User: The target is the S4 domain protein from Anaerococcus.

Target sequence: MRLDNLVSEFVNLSRSKAQTLIKRRLIKVNYQIIDNPSKIVEENSLISIRREGRFIFDKVIGKSKKDNYHIEYRKYK

Starting nanobody, numbered sequentially along the chain: QVQLQESGGGLVQAGGSLRLSCAASGNTSSIHDMGWYRQAPGKEREFVAAIVPGDKTNYADSVKGRFTISRDNAKNTVYLQMNSLKPEDTAVYYCASNADEYWGQGTQVTVSS

A model of the two together, with the target as the first chain:
Amino acid sequence: MRLDNLVSEFVNLSRSKAQTLIKRRLIKVNYQIIDNPSKIVEENSLISIRREGRFIFDKVIGKSKKDNYHIEYRKYK
Amino acid sequence: QVQLQESGGGLVQAGGSLRLSCAASGNTSSIHDMGWYRQAPGKEREFVAAIVPGDKTNYADSVKGRFTISRDNAKNTVYLQMNSLKPEDTAVYYCASNADEYWGQGTQVTVSS
């Protein structure tokens, strides 16, 4: 799953705004800063978003209309 | 509110092995993930390994196949088994929790040729 899609879902932002956050180096995936919005993120990855919290991407549970994905995730403080 | 204490560092010859431990104390129920970074003199701190919920592990490419992270939830302790050590593994190794919210003081690992 692309990182920009996950960030957009986690913080309820447009994909374009999520890409901006990623390019500003505000996101870590599994303890590493990732500044590539197209980075493919695997299930069970930890995503840390500065000032928003920590999220575990659990799994993709379905695909909705227009190529939107439904995902299962958990948010931690 | 969480304290992390590293141990197990030291001097070892190239090709050798070392096991680091990181014990957490304080409000340990708030810990969801733990990991290791390292910093060599004059270099930026770099990621080494992490264990996240569901016991999923992740490693830097430079240590894959040589290092293994594990944890004992009953002891609130994470371990880093370092095998086939190289001089370029020489660094201060830092334990971190909840991504980078809490940090230990570091333990020196020195690998001699």

All structures and binding effects discussed here are computed predictions rather than measurements.

What happens on mutating the binder's Ala96 to His, in CDR3?

Reply: Computed binding goes up sharply, and this candidate becomes the incumbent. Like the alanine, the histidine only grazes the target's Tyr31, so its own contacts do not explain the gain.

The differences lie elsewhere. Binder Asp33 gains a salt bridge to target Arg54, binder Val52 settles against target Asn30, and binder Asn58 hydrogen bonds to target Gln32. Meanwhile, binder His32 leaves target Tyr76, and binder Met34 and Ala99 lose backbone hydrogen bonds to target Tyr31. The larger side chain may favor a slightly different seating of the nanobody.

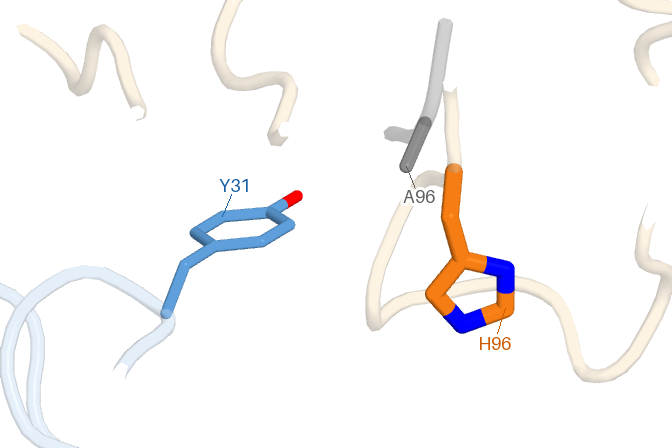
Ala96 to His beside target Tyr31, with the old side chain in gray, the new one in orange and the target in blue. Only one of the repeated predictions is pictured each time, with dashes for its possible hydrogen bonds; the description keeps to bonds found in a majority of the models.

User: With His96 kept, what about Met34 to Ser in CDR1?

Reply: This candidate is superior by the score and takes over as the incumbent. Neither methionine nor serine makes much contact with the target's Tyr31, but the binder's His96 now packs against that tyrosine. The benefit may therefore be indirect, with a small residue at 34 letting nearby side chains fit more closely around the ring.

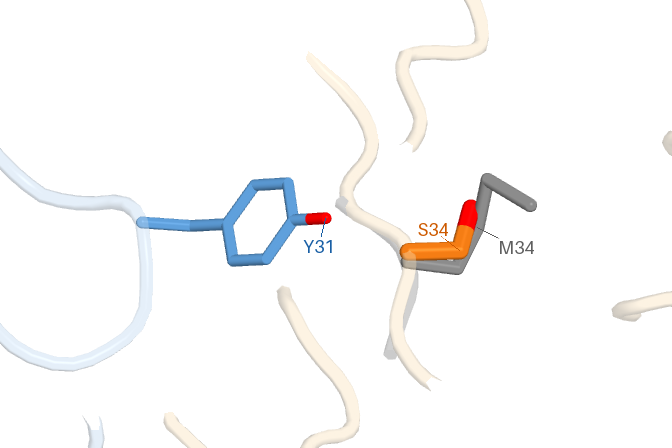
Met34 to Ser, shown with target Tyr31.

User: How does Ala50 to Trp in CDR2 fare?

Reply: The modelled interface deteriorates severely, so alanine stays. Its methyl group rests against the target's Tyr31, whereas the tryptophan candidate has no reliably predicted binding arrangement. A likely reason is that the bulky indole needs space already occupied by the tyrosine.

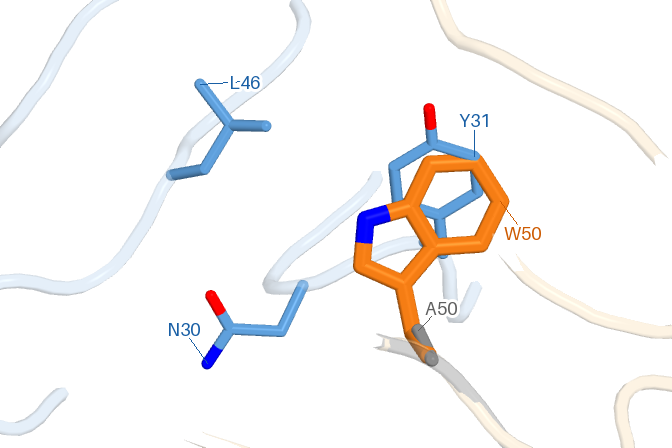
Ala50 to Trp, laid onto the incumbent's pose, with target Asn30, Tyr31 and Leu46.

User: And Gly35 to Leu, at the end of CDR1?

Reply: That mutation is expected to reduce affinity greatly and is dropped. The binder's Gly35 lies just within reach of the target's Tyr31, and with leucine the complex cannot be placed with confidence. Having no side chain, glycine may leave room for the tyrosine or allow a backbone shape that leucine resists.

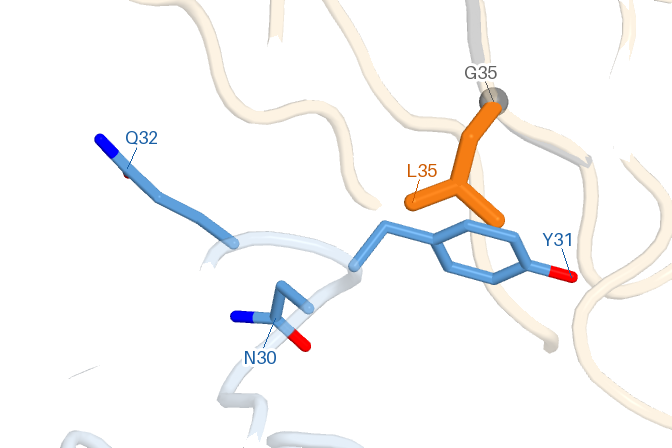
Gly35 to Leu, overlaid on the incumbent's pose, with target Asn30, Tyr31 and Gln32.

User: What does Ser34 to Asp do in CDR1?

Reply: Computed binding goes down steeply, and the incumbent keeps its serine. That residue has only marginal contact with the target's Tyr31, and aspartate yields no dependable pose for comparison. One possibility is that a carboxylate is costly in a partly enclosed position, where it would shed water without finding a positive partner.

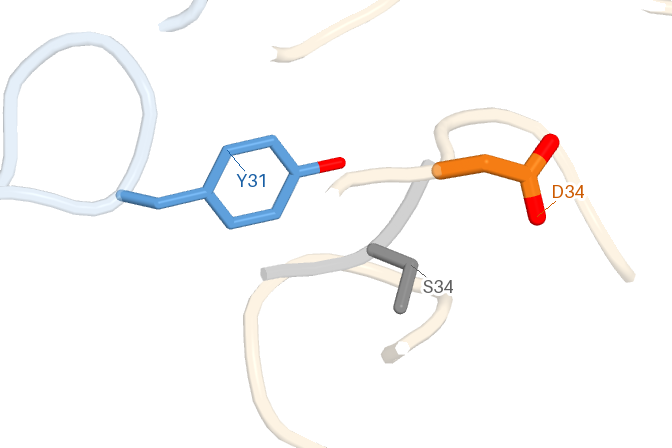
Ser34 to Asp, next to target Tyr31.

User: What comes of Ser97 to Asn in CDR3?

Reply: The candidate is far inferior by the score, so serine is retained. It only brushes the target's Tyr31, and the asparagine version has no trustworthy placement. The contacts leave this loss unexplained, although the larger amide could disturb the base of the loop.

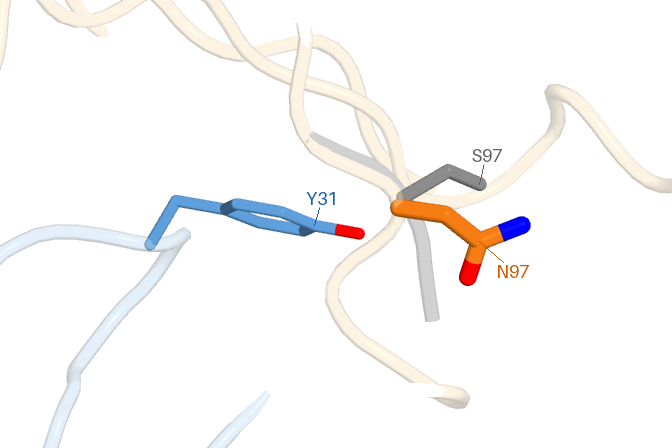
Ser97 to Asn, superimposed on the incumbent's pose, with target Tyr31.

User: How about Lys56 to Tyr in CDR2?

Reply: A large loss of affinity is predicted, and the incumbent stands. The binder's lysine forms a salt bridge with target Glu42 and lies against target Ser45. With tyrosine, the binding arrangement becomes uncertain. A rigid, neutral ring cannot replace the charge pairing of a flexible lysine, which plausibly accounts for the loss.

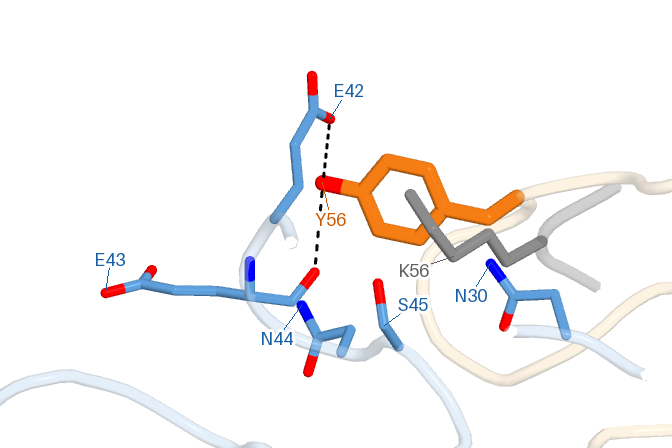
Lys56 to Tyr, with target Asn30, Glu42, Glu43, Asn44 and Ser45.

User: Back in CDR1, what is the effect of Ser34 to Asn?

Reply: The modelled interface deteriorates badly, and serine again stays. Its light touch on the target's Tyr31 gives way to a complex with no reliable pose. Asparagine is neutral, so charge alone cannot explain both this result and the aspartate one. Nor can size alone, since the longer methionine is accommodated. Aspartate and asparagine both carry a branched polar group near the backbone, and that shape may fit poorly here.

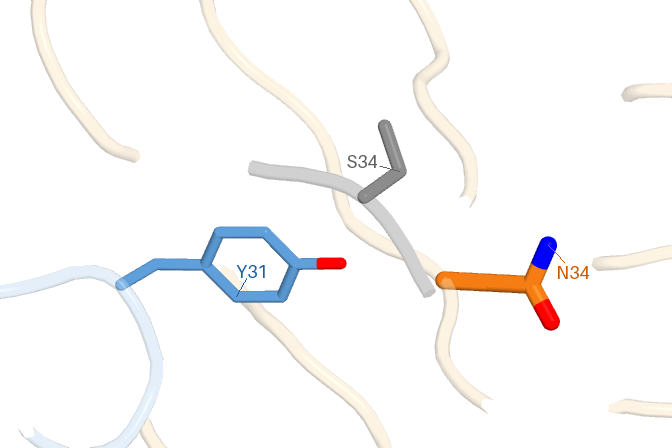
Ser34 to Asn, alongside target Tyr31.

User: What follows from His96 to Ile in CDR3?

Reply: Computed binding goes down, so histidine is kept. Isoleucine still packs against the target's Tyr31, and contacts even appear elsewhere: binder His32 meets target Tyr76, binder Tyr37 hydrogen bonds to target Lys28, and binder Ala99 regains its backbone hydrogen bond to target Tyr31. These additions do not account for a decline. Perhaps the flat histidine ring suits the tyrosine better than a branched aliphatic group does.

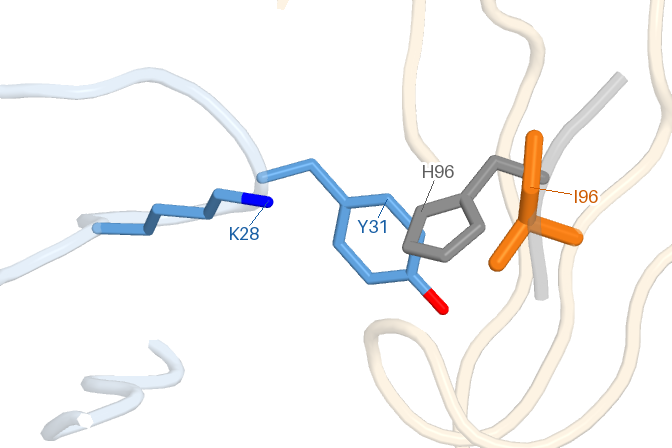
His96 to Ile, with target Lys28 and Tyr31.

User: In the same loop, what about Asn98 to Glu?

Reply: This mutation is expected to enhance affinity, and it joins His96 and Ser34 in the new incumbent. Asparagine offers a backbone hydrogen bond to the target's Tyr31. Glutamate preserves it, forms salt bridges with target Lys28 and Arg54, hydrogen bonds to target Ser48, and packs against target Tyr31 and Arg54.

Its extra reach and negative charge appear well matched to this basic patch, seemingly outweighing the loss of a hydrogen bond between binder Asp33 and target Tyr76.

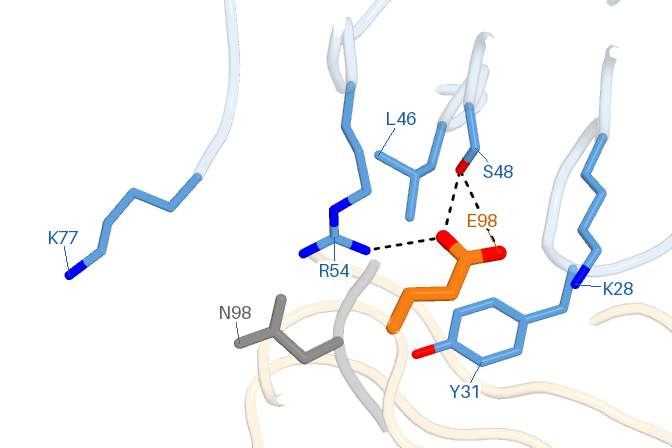
Asn98 to Glu, with target Lys28, Tyr31, Leu46, Ser48, Arg54 and Lys77.

User: How does the neighboring mutation, Ala99 to Val, compare?

Reply: Computed binding is essentially unchanged, and the incumbent keeps alanine. Either side chain only skims the target's Arg54 and Lys77, so the added methyl groups seem to find little to hold. The binder's Ser34 loses a backbone hydrogen bond to target Tyr31, with no evident net cost.

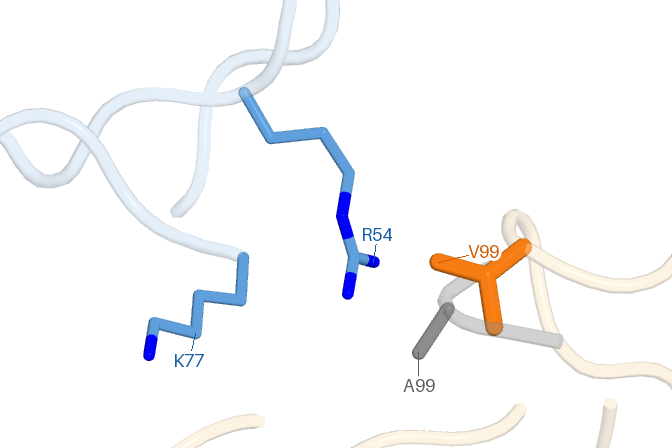
Ala99 to Val, near target Arg54 and Lys77.

User: What happens with His96 to Lys in CDR3?

Reply: It is markedly inferior by the score and is not carried forward. Histidine sits against the target's Tyr31, while the lysine candidate lacks a convincing pose. Lysine removes the ring and may bring a positive charge close to the target's Lys28, which could be why it fares worse than the uncharged isoleucine.

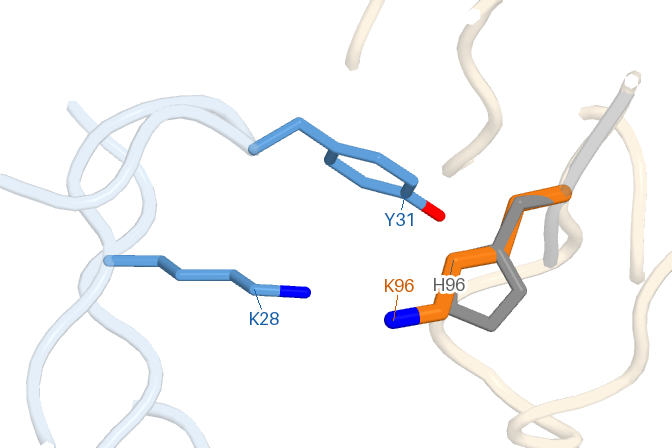
His96 to Lys, placed on the incumbent's pose, with target Lys28 and Tyr31.

User: And Asp33 to Leu in CDR1?

Reply: Computed binding drops a long way, so aspartate remains. It makes both a backbone and a further hydrogen bond to target Tyr31, packs against that residue and target Leu46, and pairs with target Arg54. No reliable complex emerges with leucine. Although similarly branched, its side chain offers neither charge nor hydrogen bonding, suggesting that this site depends on polar chemistry.

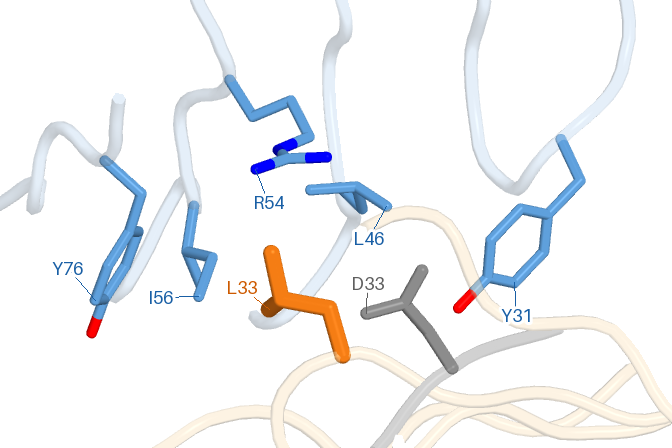
Asp33 to Leu, with target Tyr31, Leu46, Arg54, Ile56 and Tyr76.

User: What is the result of Ala50 to Gly in CDR2?

Reply: The modelled interface deteriorates sharply, leaving the incumbent in place. Glycine removes the methyl group that touches the target's Tyr31, and the pose becomes uncertain. It may leave a cavity or loosen the backbone. Since tryptophan also fares badly, this position seems to need a small side chain that just fills the gap.

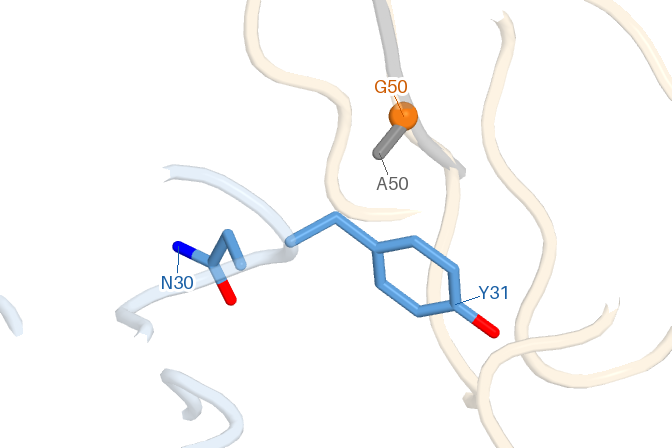
Ala50 to Gly, laid over the incumbent's pose, with target Asn30 and Tyr31.

User: How does Lys56 to Gln in CDR2 turn out?

Reply: It is expected to reduce affinity greatly, and lysine is retained. In the incumbent, this lysine pairs with target Glu42 and rests against target Asn44 and Ser45, while the glutamine candidate cannot be positioned confidently. Glutamine is flexible and polar but, like tyrosine, uncharged, which strengthens the inference that the positive charge matters.

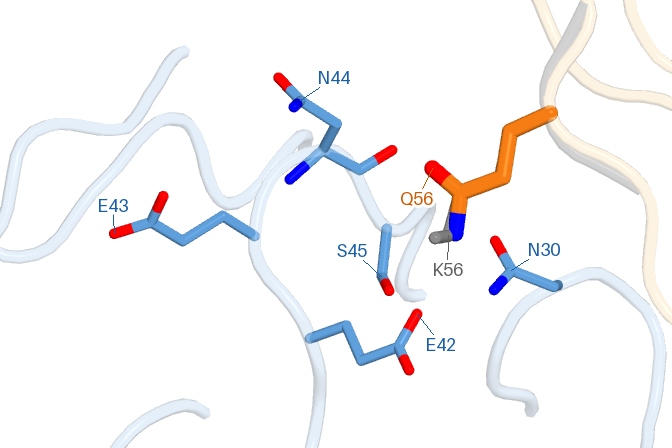
Lys56 to Gln, overlaid on the incumbent's pose, with target Asn30, Glu42, Glu43, Asn44 and Ser45.

User: What about Asn58 to Thr, also in CDR2?

Reply: The candidate is inferior by the score, so asparagine stays. It hydrogen bonds to the backbone of target Asn30, packs against that residue, and also bonds to target Gln32. Threonine manages only a hydrogen bond to Asn30, probably because its shorter side chain cannot span both partners. New packing between binder Pro53 and target Ile56 apparently does not compensate.

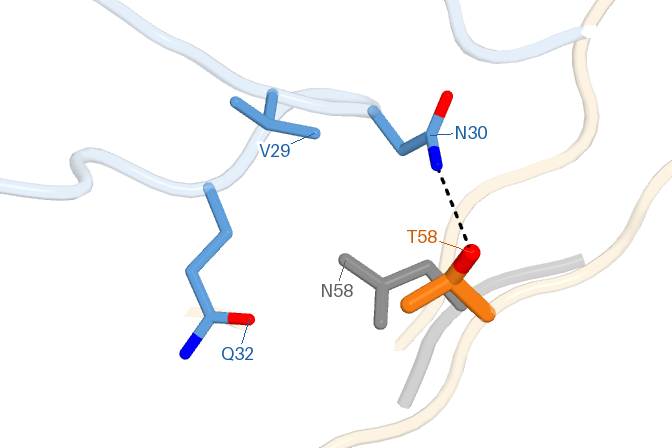
Asn58 to Thr, with target Val29, Asn30 and Gln32.

User: Which design is best overall?

Reply: The incumbent carrying Met34 to Ser, Ala96 to His and Asn98 to Glu is far superior to the starting nanobody by the score, and its interface is predicted with confidence.

Its sequence is: QVQLQESGGGLVQAGGSLRLSCAASGNTSSIHDSGWYRQAPGKEREFVAAIVPGDKTNYADSVKGRFTISRDNAKNTVYLQMNSLKPEDTAVYYCHSEADEYWGQGTQVTVSS

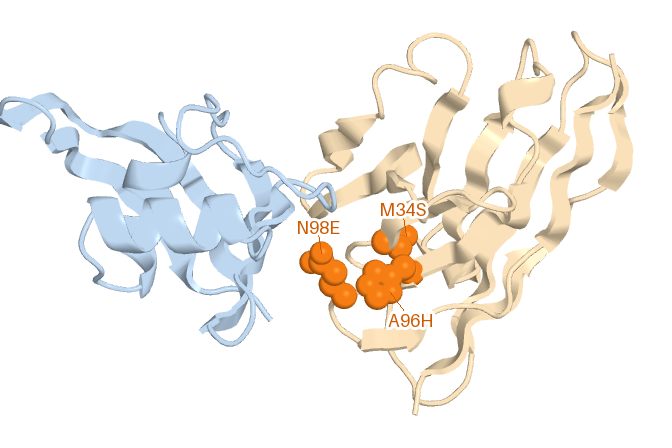
The whole final complex, with the target in pale blue, the binder in pale orange and the side chains that differ from the start as orange spheres.

User: What does this target want from a binder?

Reply: The predictions favor a close fit around the target's Tyr31. The binder supplies rings at His96 and the framework residues Tyr37 and Phe47, small nonpolar groups at Ala50 and Val52, and hydrogen bonds from Asp33, Ser34, Tyr37 and Glu98. The roles of Tyr37, Phe47 and Val52 rest on modelled contacts alone.

Around that center, they favor complementary polar side chains: acidic Asp33 and Glu98 facing target Arg54, with Glu98 also reaching target Lys28; positive Lys56 opposite target Glu42; and the Asn58 amide bridging target Asn30 and Gln32.

They argue against neutral replacements at binder positions 33 and 56, bulk at 35 or 50, glycine at 50, and threonine at 58. Serine is preferred over asparagine at 34 and 97, and over aspartate or methionine at 34, while histidine is preferred over alanine, isoleucine and lysine at 96. Even binder positions that scarcely touch the target's Tyr31 deserve care, because mutations there can change predicted binding greatly.